# Mutating a minibinder against a DUF2917 family protein

The target is a DUF2917 family protein from Chromobacteriaceae.

Target sequence: MSHSLRLELAKGELLVMQLSRPCQIVARSGAHWLTIDGQDICLQGGDSVQLPAGKLLLEGHGQLEMRPATNTPQCSWLSIASHFQTA

Starting binder sequence: SSPRTVTLEIKYKDEDDGEELEMELIKTVPPGVTHITKTVVVSDDGNEVTVDVDFDLGDPKGEKERTVTVNGKTITFTFILTVRDNN

Co-folded model of the target and the binder:
Amino acid sequence: MSHSLRLELAKGELLVMQLSRPCQIVARSGAHWLTIDGQDICLQGGDSVQLPAGKLLLEGHGQLEMRPATNTPQCSWLSIASHFQTA
Amino acid sequence: SSPRTVTLEIKYKDEDDGEELEMELIKTVPPGVTHITKTVVVSDDGNEVTVDVDFDLGDPKGEKERTVTVNGKTITFTFILTVRDNN
């Protein structure tokens, strides 16, 4: 991954990603619970963690940012919002 | 009727450099929800593009593709929605 990606996680959403290379995850807001390689890591606003390649599961809420391991930001980001409609 | 599990796979491809990312958003929706709308915002160097997709949850599978240009870069999204009954 050659650029940064921002993600917004809504309450009740589980995000599953397959990381092909090491990266940095930053919790820009909210509270998050992530699992990689059988280890659980809690992040709160301002926290960051370096992750190896592997399968990543994220829960919680708020804005996350994925950065290259070299910390050279080129920002591409996604913001995903759900709207539910009843009949 | 009972809650249903919605899985939305999002495939991202930057057509100019070949970078790819795959992610899944998984959520349980309450009974009576008939549609889900997702909005994706892509930002590059201060330029933003918004992509909207809508899925009818009466269909157990849906697929939509969107190609956009952001800051001269061509980005292709593929959204694959799967609805599973039961808990």

All structures and effects on binding described here were predicted computationally, and none was measured.

Trial 1. E22I left the modelled interface about as good as that of the parent, the best design so far. The binder's Glu22 only grazed target Val16, Met17 and Gln18, and isoleucine stayed just as peripheral, so neither side chain seemed to contribute much.

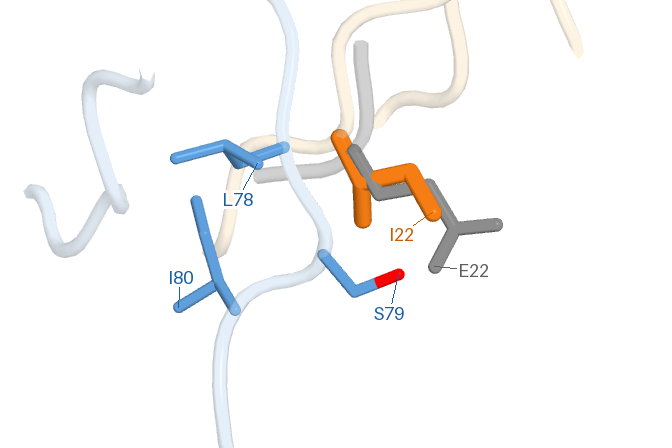
E22I near target Leu78, Ser79 and Ile80, with the parent laid onto the new pose, the old side chain gray, the new one orange and target residues blue. In every panel, a dashed line is a polar contact in that particular model; the text goes by what most predictions agree on, which may be fewer bonds.

Trial 2. With E24Y, the modelled interface was no better or worse. Binder residue 24 kept its backbone hydrogen bond to target Val16, a strand-pairing contact that needs no particular side chain. Small rearrangements elsewhere brought no net benefit.

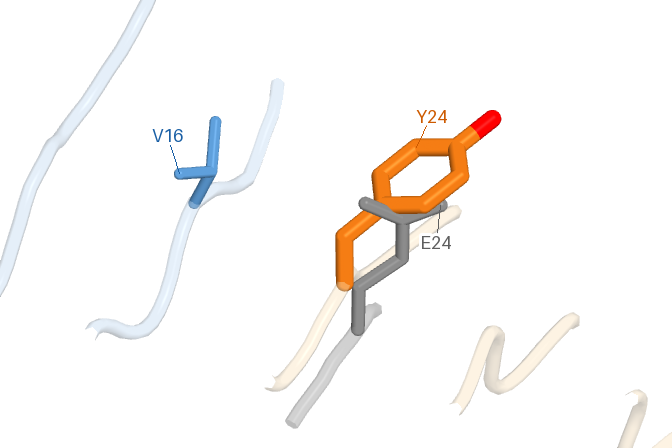
E24Y beside target Val16.

Trial 3. L25K made the modelled interface deteriorate. Leu25, on the binder's second strand, had packed against target Leu15 and Ile80, and with lysine the binder could no longer be placed reliably. Burying a charge among those hydrophobic side chains was probably too costly.

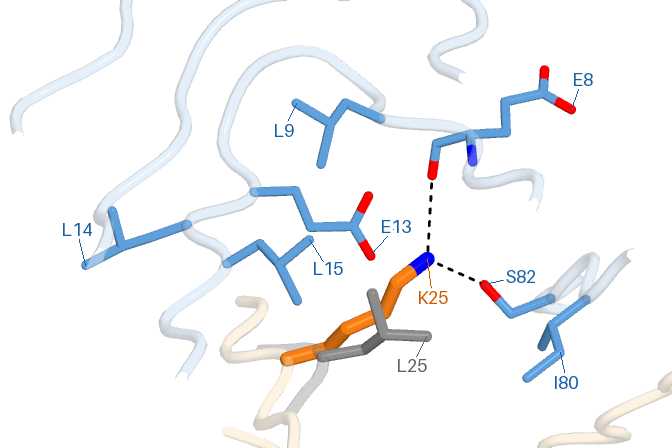
L25K among target Glu8, Leu9, Glu13, Leu14, Leu15, Ile80 and Ser82.

Trial 4. L21I had no appreciable effect on the modelled interface. The binder's Leu21 had rested on target Met17, whereas isoleucine only brushed Met1 and Leu5. That particular packing contact therefore looked dispensable.

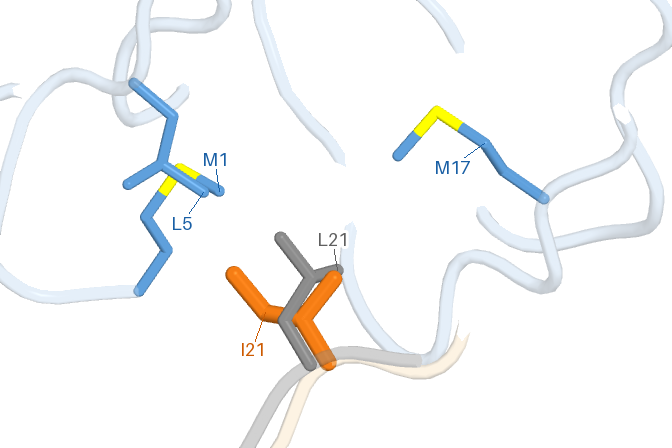
L21I with target Met1, Leu5 and Met17.

Trial 5. V40I improved the modelled interface and became the parent. Val40, on the binder's third strand, had packed on Leu78 in the target's C-terminal tail, but Ile40 packed on Leu5 in its N-terminal strand. Binder Glu19 also came to lie against target Arg21. The change of partner suggests that the slightly larger side chain, still β-branched and suited to a strand, favored a different arrangement of the target along this edge.

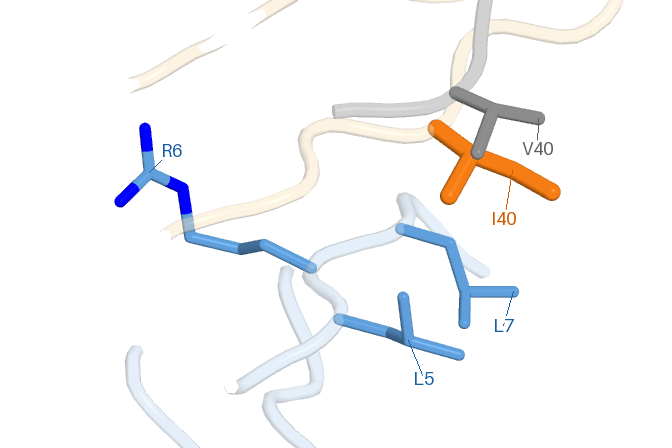
V40I with target Leu5, Arg6 and Leu7, the parent laid onto the new pose.

Trial 6. With L25F, the modelled interface improved, and the mutation was carried forward. Leu25 had been lying against target Glu13 and Leu15, while the phenyl ring reached Leu7 and Leu9 as well as Leu15. Fuller coverage of this hydrophobic patch apparently outweighed the loss of a salt bridge between binder Lys27 and target Glu13. That reading also fits the poor result with lysine at position 25.

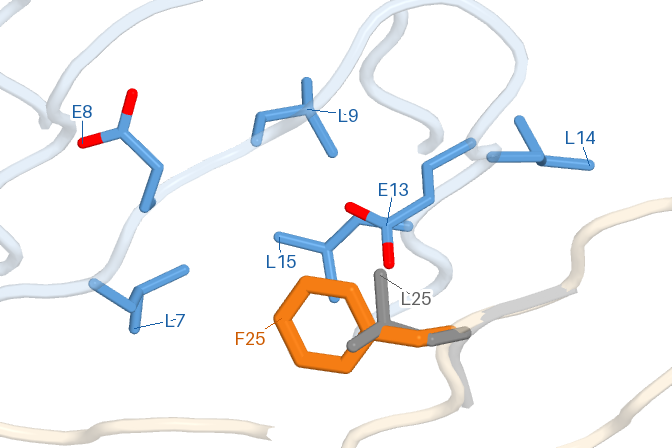
L25F among target Leu7, Glu8, Leu9, Glu13, Leu14 and Leu15.

Trial 7. After K27R, the modelled interface stood about where it had, and the parent was retained. Arginine lay against target Glu13 as lysine had, preserving the positive charge beside it. Added packing of binder Phe25 on Glu13 and Ile40 on target Leu5 made no evident difference.

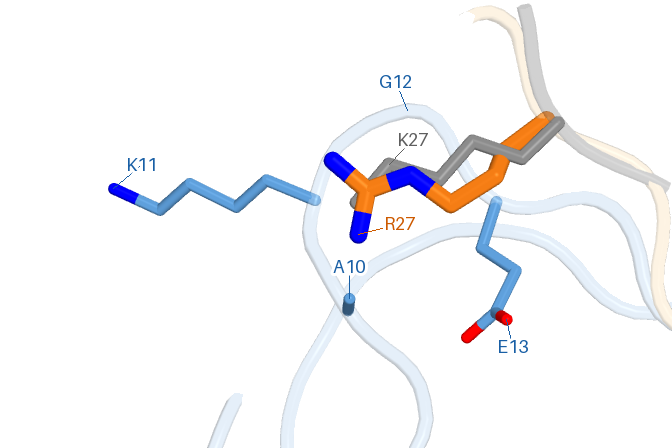
K27R beside target Ala10, Lys11, Gly12 and Glu13.

Trial 8. E24I/K27R/N47D improved the modelled interface, and the triple mutant became the parent. Binder Ile24 kept the backbone bond to target Val16, Arg27 stayed against Glu13, and Phe25 picked up packing on Glu13. Residue 47 made no persistent target contact as either asparagine or aspartate. K27R alone had given the same Phe25 contact without a benefit, so the contacts do not explain the gain. Isoleucine's preference for strands may have helped, but neither E24I nor N47D was tested alone.

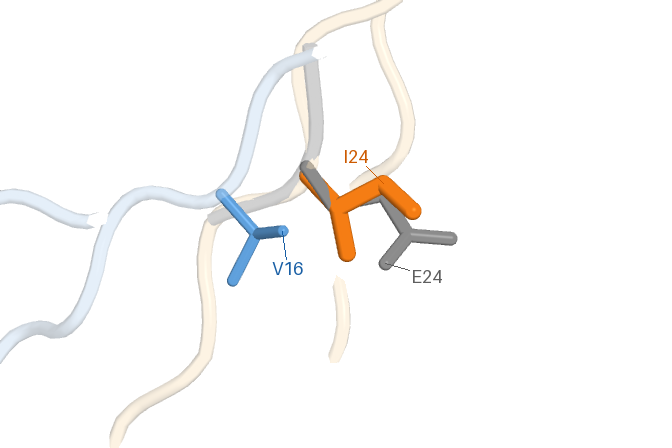
E24I beside target Val16.

Trial 9. R27Y caused the modelled interface to deteriorate sharply. The binder's Arg27 had lain against target Glu13, and the tyrosine variant had no dependable pose. Since lysine and arginine both served here, the likely trouble was losing a flexible, positive side chain next to that carboxylate, though the ring's bulk may also have mattered.

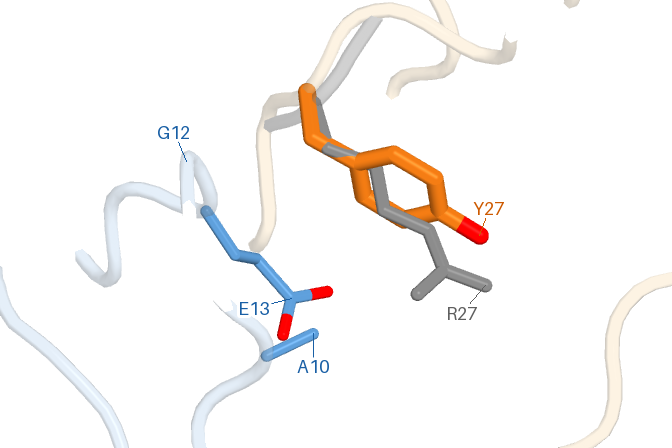
R27Y with target Ala10, Gly12 and Glu13, the variant laid onto the parent's pose.

Trial 10. E22I, tried on the current parent, left the modelled interface essentially unchanged. Both side chains merely skimmed target Val16, Met17 and Gln18, so the extra hydrophobic surface had little to pack against.

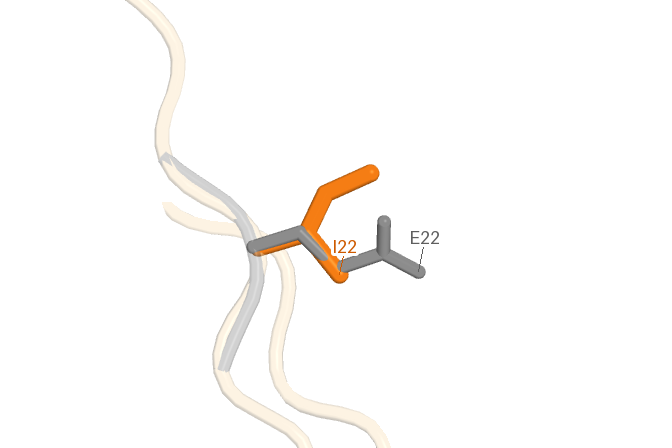
E22I, with no target residue close enough to be drawn.

Trial 11. D44E made little difference to the modelled interface. Asp44, on the binder's third strand, packed on target His3, and the longer glutamate added a hydrogen bond to it. A polar bond near the target's terminus probably gains little over bonding to water.

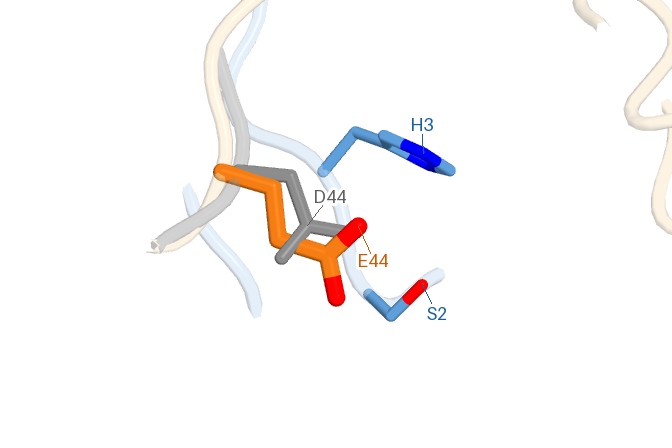
D44E next to target Ser2 and His3.

Trial 12. With R27E, the modelled interface deteriorated markedly. Glutamate still lay against target Glu13, but now brought a like charge close to it. The pose shifted, and binder Phe25 lost its packing on Glu13. Repulsion is the natural explanation, although the result with neutral tyrosine suggests that removing the positive charge was damaging in itself.

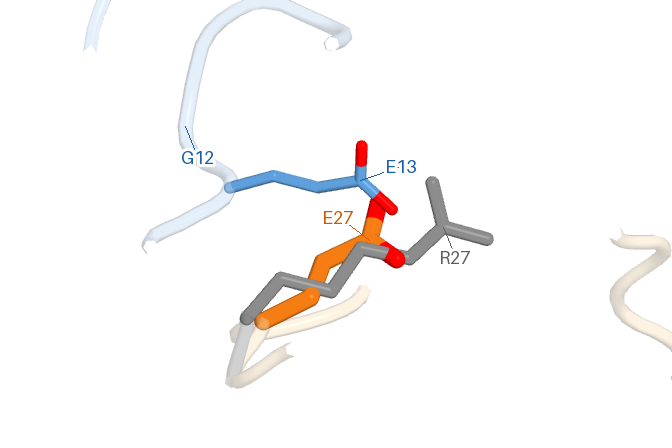
R27E with target Gly12 and Glu13, the parent laid onto the new pose.

Trial 13. E22I/T69I/D85V neither helped nor harmed the modelled interface noticeably. Binder residue 22 remained at the fringe, and residues 69 and 85 had no lasting contact with the target before or after. The added hydrophobic side chains seemed to find no partner.

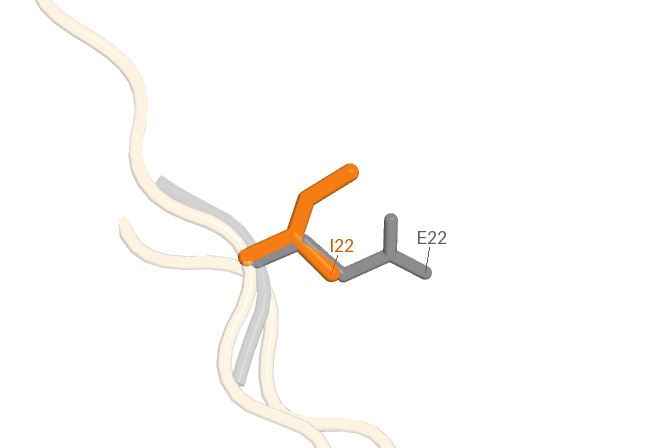
E22I from the triple mutant, with no target residue near enough to show.

Trial 14. Y12D improved the modelled interface and was taken into the parent. Tyr12, on the binder's first strand, had hydrogen-bonded to target His3 and packed on His3 and Leu5. Aspartate kept a hydrogen bond to His3 and gave up the packing. Binder Met23, Ile40 and Phe77 now packed on Leu5, while Glu19 lost its packing on target Met1. Removing the ring plausibly let Leu5 settle among the binder's hydrophobic residues, with the smaller side chain still doing the polar job.

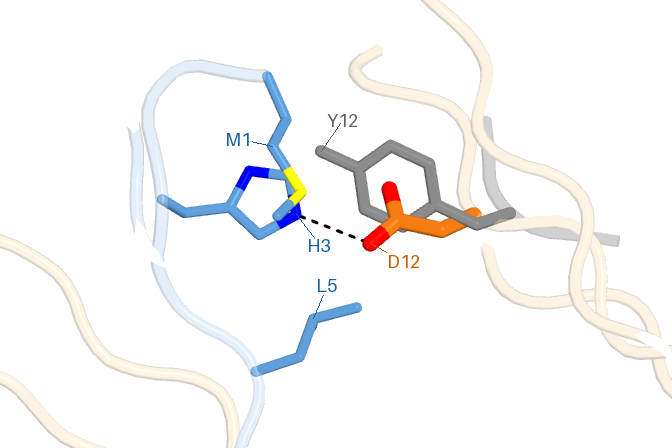
Y12D with target Met1, His3 and Leu5.

Trial 15. K38Q led to a large deterioration of the modelled interface. Lys38, on the binder's third strand, had formed a salt bridge with target Glu13. The glutamine variant took a different pose, hydrogen-bonding to Ser82 and the backbone of Ala81 in the target's tail. These neutral bonds did not compensate, suggesting that the charge pair helped hold the binder in place.

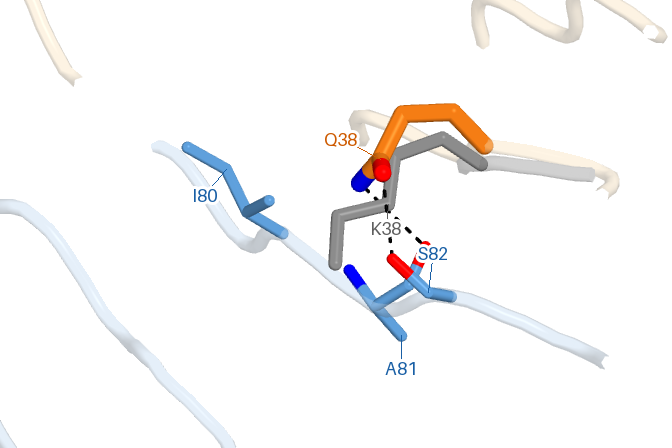
K38Q with target Ile80, Ala81 and Ser82, the parent laid onto the new pose.

Trial 16. E22I, in this newer background, again left the modelled interface level with the parent's. The residue still made only glancing contact with target Val16, Met17 and Gln18. A new hydrogen bond from binder Glu19 to target Ser20 brought no clear advantage.

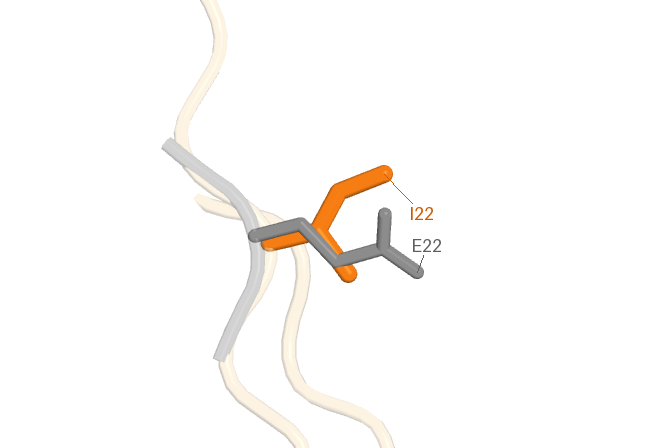
E22I, with no target residue within drawing distance.

Trial 17. With V49K, the modelled interface held steady. Neither valine nor lysine at this position on the binder's fourth strand made regular contact with the target, which is probably why the new charge was tolerated.

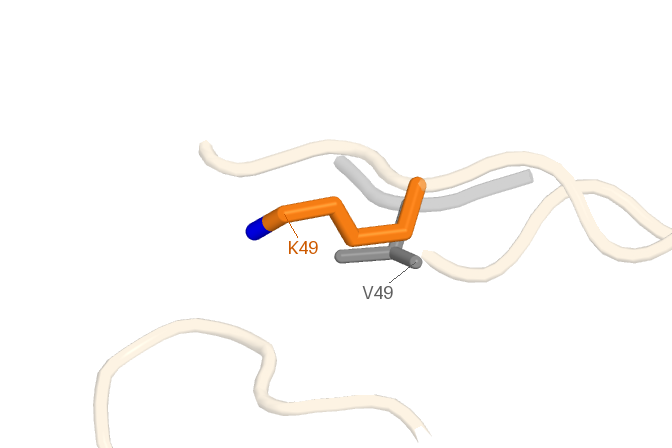
V49K, with no target residue close enough to be drawn.

Trial 18. V41I kept the modelled interface much as it was. Both binder residues made a backbone hydrogen bond with target Arg6 and packed against it. The same substitution had helped at position 40, but neighboring side chains on a strand point to opposite faces, and here the extra carbon found no new partner.

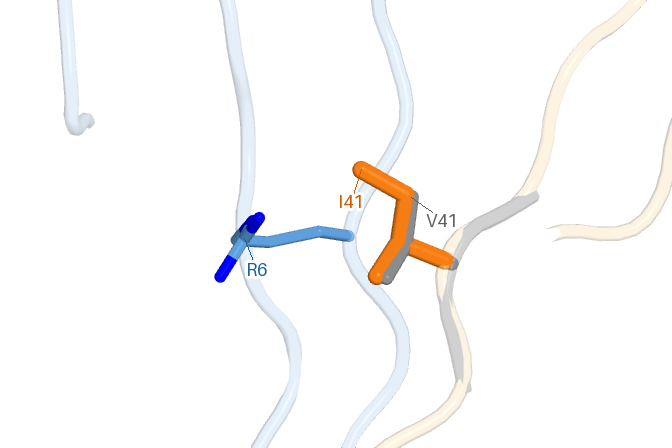
V41I beside target Arg6.

Trial 19. On introducing K38F, the modelled interface deteriorated severely. The binder lost its salt bridge to target Glu13, and no trustworthy pose emerged. Polar glutamine and aromatic phenylalanine both fared badly, which points to the missing positive charge as their common problem.

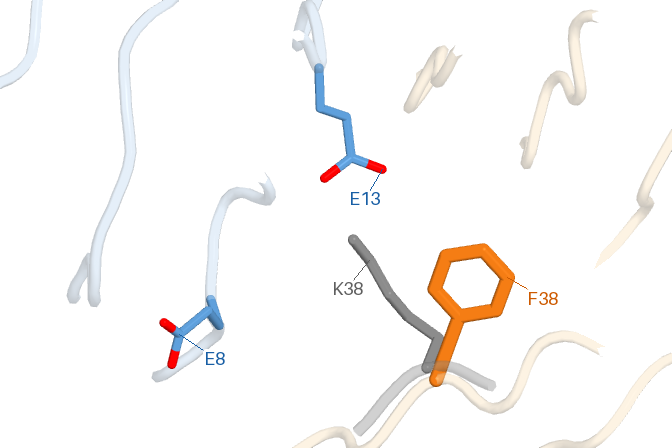
K38F with target Glu8 and Glu13, the variant laid onto the parent's pose.

The best design overall was the one from trial 14, carrying Y12D/E24I/L25F/K27R/V40I/N47D. Its predicted interface was far better than the starting design's and was modelled with confidence.

Final binder sequence: SSPRTVTLEIKDKDEDDGEELEMIFIRTVPPGVTHITKTIVVSDDGDEVTVDVDFDLGDPKGEKERTVTVNGKTITFTFILTVRDNN

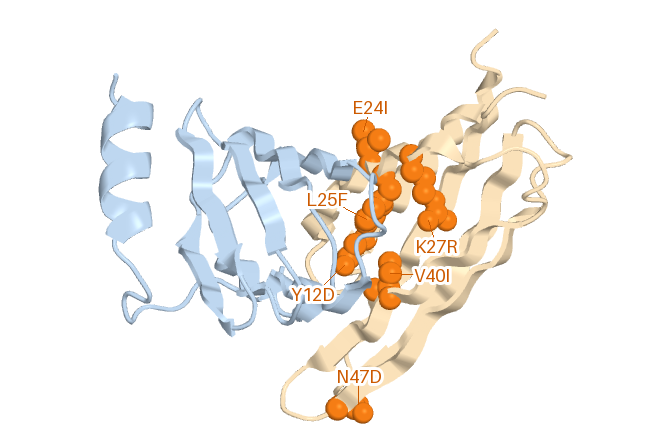
The whole final complex, with the target pale blue, the binder pale orange and side chains that differ from the start shown as orange spheres.

The predictions favored a binder that paired with the target's strands through its backbone. Binder Ile24 and Ile26 bonded to target Val16 and Leu14, while Val41 and Ser43 bonded to Arg6 and Ser4. The starting design had instead paired its third strand with the target's C-terminal tail.

Among side chains, the predictions favored hydrophobic cover for the target's leucines. Phenylalanine at binder position 25 spanned Leu7, Leu9 and Leu15, and isoleucine at 40 joined Met23 and Phe77 on Leu5. At position 12, a small polar residue that bonded to target His3 did better than tyrosine, probably by leaving room for that packing.

The strongest predicted preference was for positive charge around target Glu13, with lysine at binder position 38 and arginine or lysine at 27. Salt bridges from binder Glu19 to target Arg21 and from Glu48 to Arg6 also appeared in the final model, but were never tested by mutation.

The changes to avoid, by these predictions, were neutral or acidic replacements beside Glu13 and a charge in the hydrophobic site at position 25. Little came of adding hydrophobic side chains at the fringe or away from the target, as at binder positions 22, 69 and 85.